# Redesigning a nanobody against a SpoIIAA-like protein

The target is a SpoIIAA-like protein from Flavobacteriaceae.

Target sequence: MQEQLDFCELDFYENYVICRINEGEEIDAKKNNLQTDAIIKHFKGKPFVYITHRVNSYSVDPKIYYDSSEIESLVGFAVVGNTYLAVSNAEIEKLFLKKPFEIFTELDEAVDWAHTILKSK

Starting nanobody, numbered sequentially along the chain: QVQLVETGGGLVQAGGSLRLSCAASGNIDSINLMGWFRQAPGKQRELVAAISRDNIAGYADSVKGRFTISRDNTKGSVYLQMNSLKPEDTAVYYCAARIRGPGGEGRFYWGRGTQVTVSS

Structure prediction before any mutation:
Amino acid sequence: MQEQLDFCELDFYENYVICRINEGEEIDAKKNNLQTDAIIKHFKGKPFVYITHRVNSYSVDPKIYYDSSEIESLVGFAVVGNTYLAVSNAEIEKLFLKKPFEIFTELDEAVDWAHTILKSK
Amino acid sequence: QVQLVETGGGLVQAGGSLRLSCAASGNIDSINLMGWFRQAPGKQRELVAAISRDNIAGYADSVKGRFTISRDNTKGSVYLQMNSLKPEDTAVYYCAARIRGPGGEGRFYWGRGTQVTVSS
């Protein structure tokens, strides 16, 4: 099931979501709250993995990961990207999130990882 | 453009402390994140610590509890207090600043590095 926000596309699965942020966006606390509210509403408090598929160029304020660490139902965070900038920025962002965080070059790897994380609860 | 200059490196005995400083000049208003990387001889450059404009800090596991990063947004400065130093901390330490680029994940500017040597 897809949901379109003004700044991203959310593609919902049973217990994980794939997000694609639009080109040129700057993700701040306000946009993160809008996205998070939509995701938590969809999963109804059940555990989920968030996968961001970085097909576009955008920026993220690292402090949003501090807020995301407080989401109990968020059990894993995956970044999928194959550019130097996407991976380099994700490595820095990993320092700010207090959740399992992994970086992949292929989307199917991230989906496999999500199933692994969710299998353990 | 941004220019970064590190100071405060040197030789210190294991268990000792050093404080690194980094001064930014140029377009410092556009910096949204500053940090420290290090590179030991024969190893890849690794992220040590980073701090946002709002003073939210993150640390590599190898330095948690020993290193503290801080910044002064008005001066465009970032600092790394390094305590309980180990020989494994021996490296060239590089200051980095991230600028929000148009449509991009961010661009990094690097300092020239400052040598930290921890003797056993």
């Amino acid at each position: 099931m897809q949901e379109q926000l003004d700044f991203c596309e959310l593609d919902f699965y049973e217990n994980y979501v794939i997000c694609r942020i639009n080109e040129g966006e700057e993700i701040d606390a306000k946009k993160n709250n809008l996205q998070t509210d939509a995701i938590i509403k969809h999963f109804k408090g059940k555990p989920f993995v968030y996968i961001t598929h970085r097909v576009n160029s955008y920026s993220v304020d690292p402090k949003i990961y501090y807020d995301s660490s407080e989401i109990e139902s968020l059990v894993g965070f995956a970044v999928v990207g194959n550019t130097y900038l996407a991976v380099s920025n994700a490595e820095i962002e990993k320092l700010f999130l207090k959740k399992p965080f992994e970086i992949f070059t292929e989307l199917d790897e991230a989906v496999d990882w999500a199933h692994t994380i969710l299998k353990s609860k | 453009q941004v220019q970064l200059v590190e100071t405060g490196g040197g030789l210190v005995q294991a268990g000792g402390s050093l404080r690194l400083s980094c001064a930014a000049s140029g377009n410092i208003d556009s910096i949204n994140l500053m940090g420290w990387f290090r590179q030991a001889p024969g190893k890849q450059r690794e992220l040590v610590a980073a701090i946002s404009r709002d003073n939210i800090a993150g640390y590599a596991d190898s330095v948690k509890g020993r290193f503290t990063i801080s910044r002064d947004n008005t001066k465009g400065s970032v600092y790394l207090q390094m305590n309980s130093l180990k020989p494994e901390d021996t490296a060239v330490y590089y200051c980095a600043a991230r600028i929000r680029g148009p449509g991009g994940e961010g661009r990094f500017y690097w300092g020239r590095g400052t040598q930290v040597t921890v003797s056993s």

All structures and changes in binding described here come from prediction, not measurement.

## 1. Y59V and R98Q

Q: What happens with Y59V in the nanobody's CDR2 and R98Q in CDR3?

A: The prediction hardly moves. These replacements remove an aromatic ring and a positive charge, but the nanobody cannot be placed reliably on the target before or after, so contacts offer no explanation. The starting sequence remains the parent.

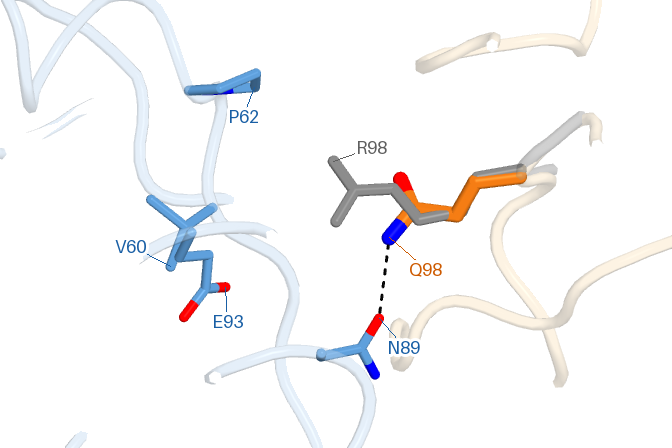
R98Q near target Val60, Pro62, Asn89 and Glu93, with the old side chain gray, the new one orange and the target's residues blue. These views use one predicted model apiece and draw its polar contacts as dashes; a bond that most other predictions lack is treated as absent in the text.

## 2. A50Y and D54G

Q: How does the CDR2 pair A50Y and D54G fare?

A: It ranks worse than the parent and is dropped. One replacement adds bulk and the other removes an acid, but the binding geometry is still too uncertain to say why that hurts.

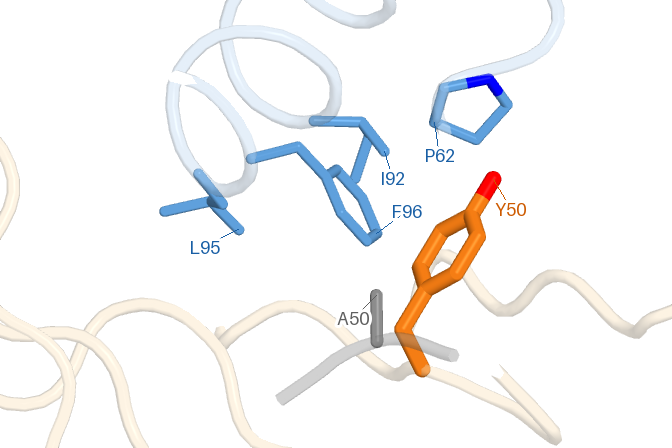
A50Y with target Pro62, Ile92, Leu95 and Phe96.

## 3. N32D, I56L, Y59F and G106T

Q: What comes of combining N32D in CDR1, I56L and Y59F in CDR2, and G106T in CDR3?

A: The design comes out ahead in the prediction and becomes the parent. A credible pose now appears. Leu56 rests against target Lys63, Tyr66 and Phe96, a largely nonpolar surface suited to leucine, while Thr106 offers a hydrogen bond to target Asn89 that a glycine side chain could not. Phe59 only grazes target Leu95, and Asp32 has no consistent partner. No single replacement can take the credit.

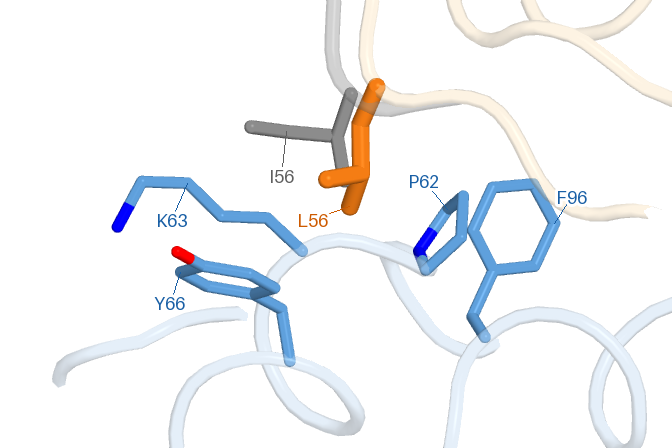
I56L with target Pro62, Lys63, Tyr66 and Phe96.

## 4. L33V and R100L

Q: What do L33V in CDR1 and R100L in CDR3 do?

A: They bring a large predicted gain, and both are carried forward. Oddly, each position loses contact. Leu33 packed against target Pro62 and Phe96, whereas Val33 just brushes Pro62 and Ile92. Leu100 gives up arginine's hydrogen bond to target Ser59 and hardly reaches it.

Elsewhere, the nanobody's Arg98 now packs against target Ile92, and its Trp110 against target Tyr84. The smaller side chains may let the nanobody settle better onto the helices.

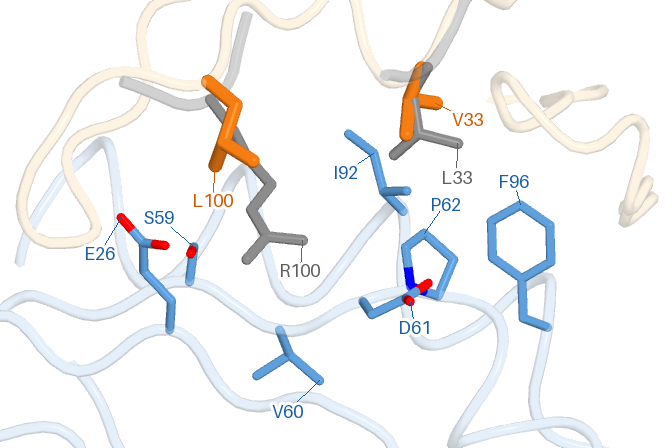
R100L and L33V with target Glu26, Ser59, Pro62, Ile92 and Phe96.

## 5. F59Y, L100P, G103R and T106S

Q: How does F59Y in CDR2 work alongside L100P, G103R and T106S in CDR3?

A: The modelled interface deteriorates sharply, so the parent stays. Ser106 keeps a hydroxyl but loses threonine's hydrogen bond to target Asn89. Arg103 loses glycine's backbone hydrogen bond to target Glu26, and the Arg98 and Trp110 packing just gained disappears, as does Leu56's with target Lys63. Positions 59 and 100 remain marginal contacts, though proline could be reshaping CDR3.

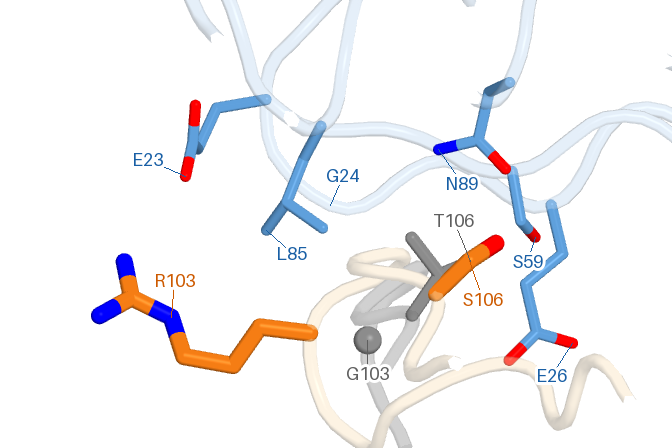
G103R and T106S with target Gly24, Glu26, Ser59, Leu85 and Asn89.

## 6. S52L and L56M

Q: What is the effect of S52L and L56M in CDR2?

A: The pair is expected to help, and this design becomes the parent. Ser52 scarcely reached target Phe96, while Leu52 packs against Pro62, Lys63 and Phe96. Flexible Met56 keeps the contact with target Lys63 and trades Phe96 for Tyr66. Together they plausibly cover this nonpolar patch more fully, outweighing the loss of Arg98's packing on target Ile92.

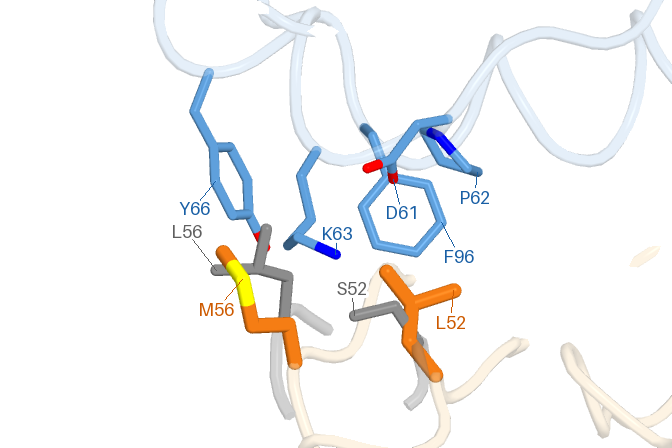
L56M and S52L with target Pro62, Lys63, Tyr66 and Phe96.

## 7. T106E and F108Y

Q: Where do T106E and F108Y, both in CDR3, leave the design?

A: Far behind in the prediction, and it is set aside. In the parent, Thr106 packs against and hydrogen bonds to target Asn89, while Phe108 lies against target Tyr84, Leu85, Ser88, Asn89 and Ile92. With the replacements, no reliable pose remains. An added charge and hydroxyl may fit poorly against this helix.

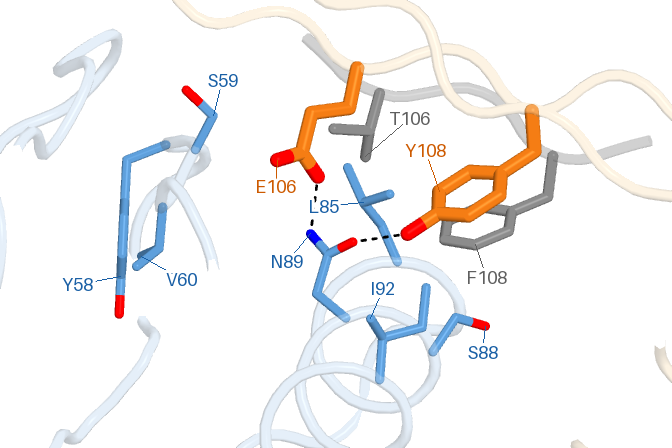
F108Y and T106E with target Ser59, Leu85, Ser88, Asn89 and Ile92.

## 8. G58F and F108Y

Q: What if F108Y is paired with G58F in CDR2?

A: The result is a large predicted loss, and neither is kept. Phe58 packs against target Tyr66 and Phe96, where glycine only skimmed Leu95 and Phe96. But Tyr108 retains just Asn89 and Ile92 of phenylalanine's target partners.

The nanobody's Phe37 reaches target Ile92 as Val33 leaves it. Its Arg45 loses a salt bridge to target Glu91, and Arg98 a hydrogen bond to target Asn89. Either larger side chain could be displacing the nanobody.

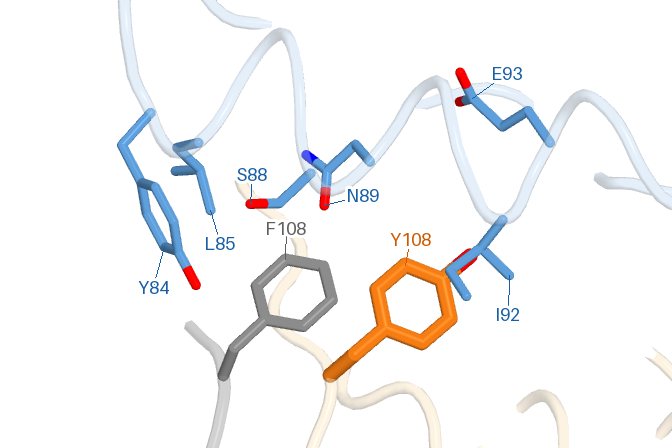
F108Y with target Tyr84, Leu85, Ser88, Asn89 and Ile92.

## 9. N55G, F59Y, L100P and T106S

Q: How do N55G and F59Y in CDR2 combine with L100P and T106S in CDR3?

A: They rank much worse, leaving the parent in place. Ser106 again lacks the hydrogen bond to target Asn89, perhaps because threonine's methyl helps position the hydroxyl. Pro100 drifts from target Ser59, while positions 55 and 59 still touch little or nothing.

Although Arg98 picks up target Pro62, the nanobody loses the Arg45 salt bridge, Met56's packing on target Lys63 and Gly104's backbone hydrogen bond to target Glu26. The replacements shared with design 5 are the likelier causes.

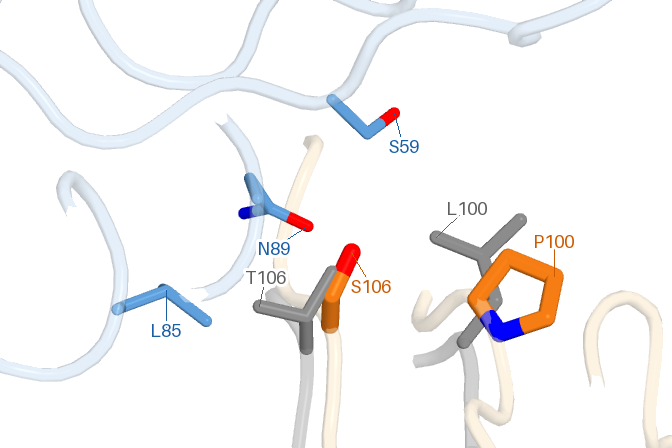
T106S and L100P with target Ser59, Leu85 and Asn89.

## 10. A50P, D54G, M56L and F108N

Q: What follows from A50P, D54G and M56L in CDR2, plus F108N in CDR3?

A: The set is expected to hurt badly and is discarded. The pose becomes uncertain, and every changed position had a job: Ala50 packed against target Phe96, Asp54 formed a salt bridge with target Lys63, Met56 lay against Lys63 and Tyr66, and Phe108 covered the helix around target Ser88. Losing both the acid and the ring could be costly, but the effects cannot be separated.

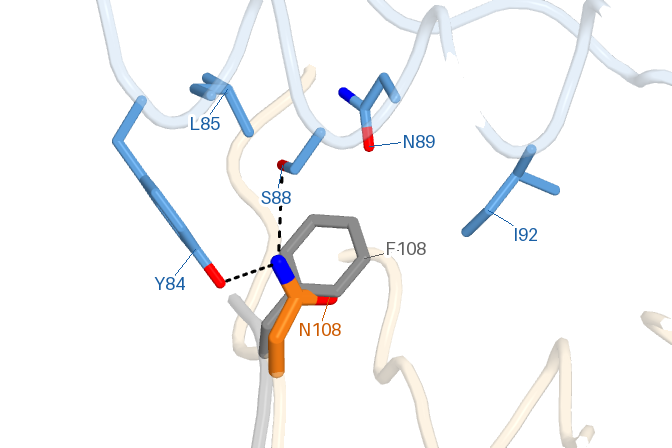
F108N with target Tyr84, Leu85, Ser88, Asn89 and Ile92.

## 11. D54L and F108Q

Q: How does the prediction respond to D54L in CDR2 and F108Q in CDR3?

A: The design comes out far behind, and the parent stands. Leu54 packs against target Lys63 but cannot pair with its charge as aspartate did. Gln108 swaps the ring's broad packing for a hydrogen bond to target Ser88, apparently a poor trade. Val33's packing on target Ile92 and the Arg45 salt bridge also go.

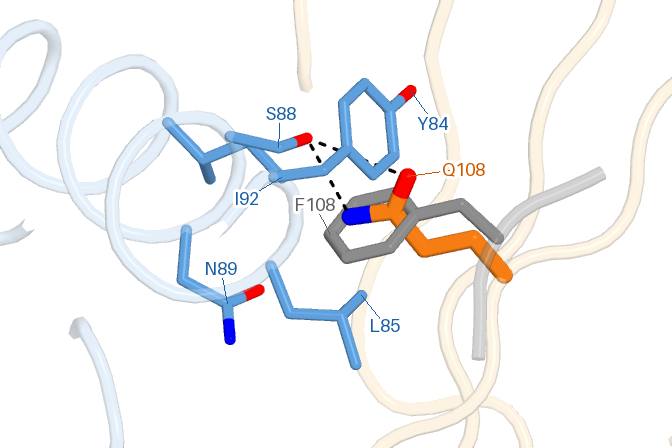
F108Q with target Tyr84, Leu85, Ser88, Asn89 and Ile92.

## 12. G58Y, F59L, L100F and G101S

Q: What about G58Y and F59L in CDR2 with L100F and G101S in CDR3?

A: The modelled interface deteriorates severely, so none is adopted. The original residues only brushed the target: Gly58 near Leu95 and Phe96, Phe59 near Leu95, Leu100 near Ser59 and Gly101 near Glu26. With no dependable pose afterward, contacts cannot explain the result. As in design 8, a ring at position 58 may simply be too big.

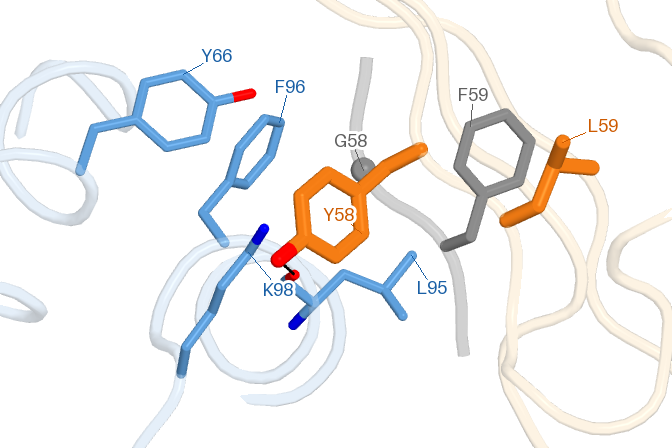
G58Y and F59L with target Tyr66, Leu95, Phe96 and Lys98.

## 13. F59L and F108L

Q: What happens with leucine at both sites, F59L in CDR2 and F108L in CDR3?

A: The predicted loss is large, and the parent is retained. Position 59 grazes target Leu95 either way. Leu108 makes only light contact with target Tyr84, Leu85, Ser88 and Ile92, where phenylalanine packed firmly, and Val33 slips off Ile92. This suggests position 108 needs the ring's size and flat shape as well as its nonpolar character.

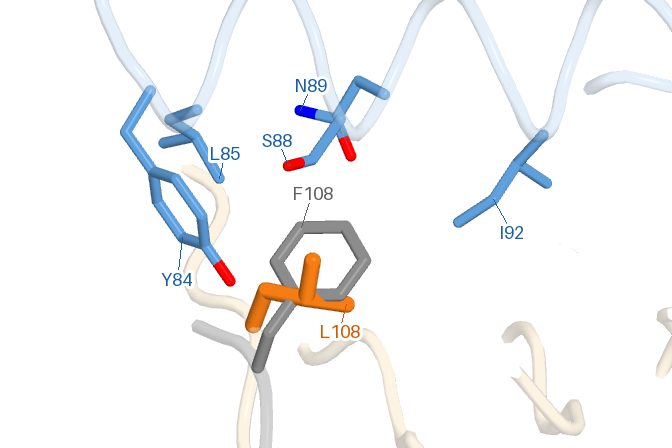
F108L with target Tyr84, Leu85, Ser88, Asn89 and Ile92.

## 14. F59Y and G103D

Q: How do F59Y in CDR2 and G103D in CDR3 compare with the parent?

A: They come out about level in the prediction and are not carried forward. Tyr59 skims target Leu95 as phenylalanine did. Asp103 makes a backbone hydrogen bond to target Glu26, where glycine only brushed Gly24 and Glu26, but the Arg45 salt bridge is lost. Since F59Y is tolerated here, the CDR3 replacements look more responsible for the losses in designs 5 and 9.

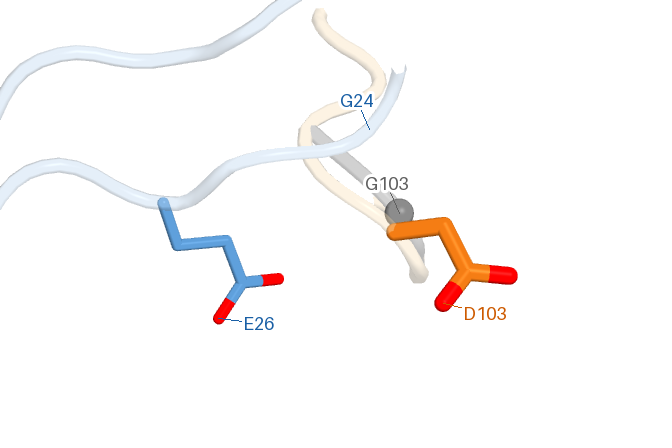
G103D with target Gly24 and Glu26.

## 15. F59D and P102G

Q: What do F59D in CDR2 and P102G in CDR3 change?

A: Predicted binding is essentially unchanged, and so is the parent. Position 59 still just reaches target Leu95, and position 102 target Glu26. The nanobody's Gly104 gains a backbone hydrogen bond with target Gly24, to no evident benefit. Tolerance of an acid in place of a ring suggests position 59 contributes little.

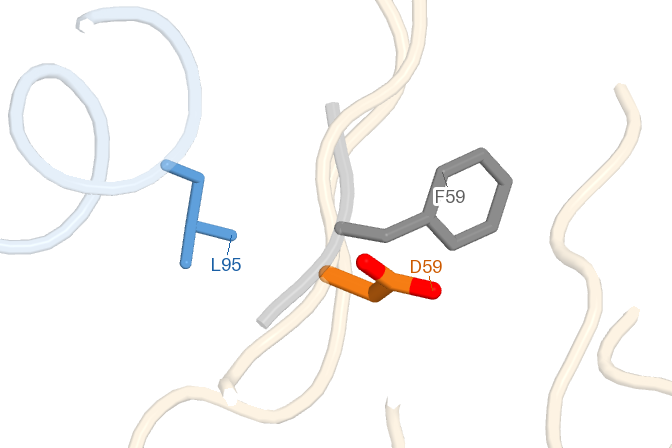
F59D with target Leu95.

## 16. G104Y and F108Q

Q: How does the CDR3 pair G104Y and F108Q perform?

A: It ranks far worse and is not kept. Tyr104 loses glycine's backbone hydrogen bond to target Glu26 and only grazes target Ser57. Gln108 keeps faint contact with target Ser88 and Ile92 in place of the ring's packing. Thr106's hydrogen bond to target Asn89 and the Arg45 salt bridge vanish too, suggesting that the loop has lost its footing.

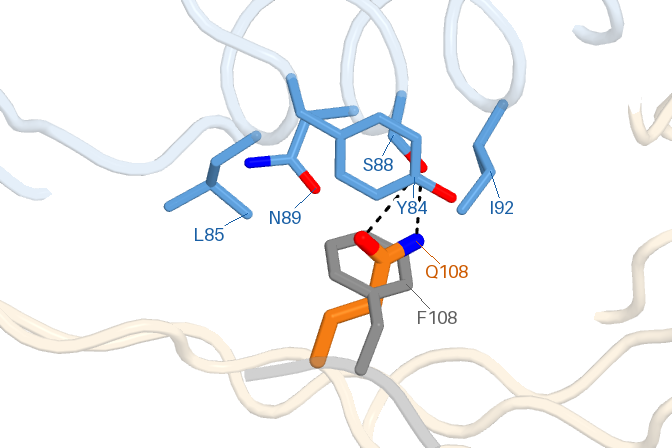
F108Q with target Tyr84, Leu85, Ser88, Asn89 and Ile92.

## What the predictions favor

Design 6 is the best overall, carrying N32D, L33V, S52L, I56M, Y59F, R100L and G106T. It ranks far better than the start, with a moderately confident modelled interface.

Final nanobody: QVQLVETGGGLVQAGGSLRLSCAASGNIDSIDVMGWFRQAPGKQRELVAAILRDNMAGFADSVKGRFTISRDNTKGSVYLQMNSLKPEDTAVYYCAARILGPGGETRFYWGRGTQVTVSS

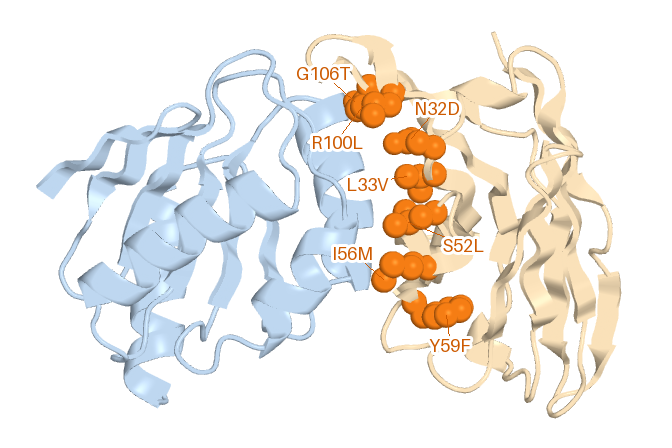
The whole final complex, with the target pale blue, the nanobody pale orange and side chains that differ from the start as orange spheres.

The predictions favor nonpolar coverage of the target's helices. Nanobody Phe108 lies along the stretch from target Tyr84 to Ile92, and Val33 and framework Leu47 also meet Ile92. In CDR2, small Ala50 and the larger Leu52 and Met56 cover the patch formed by target Pro62, Lys63, Tyr66 and Phe96.

Polar contacts complete the modelled interface. Nanobody Asp54 pairs with target Lys63, and Arg45 with target Glu91. Thr106 and Arg98 hydrogen bond to target Asn89, and Trp110 to target Tyr84, while Ala57 and Gly104 make backbone hydrogen bonds to target Tyr66 and Glu26, respectively.

Above all, the predictions favor keeping phenylalanine at 108: tyrosine, leucine, asparagine and glutamine all accompany large losses. They also argue against rings at 58 or 104, proline at 100, and giving up Asp54 or Thr106, although none of these replacements is tested alone. Positions 59, 102 and 103 appear to leave more room for variation.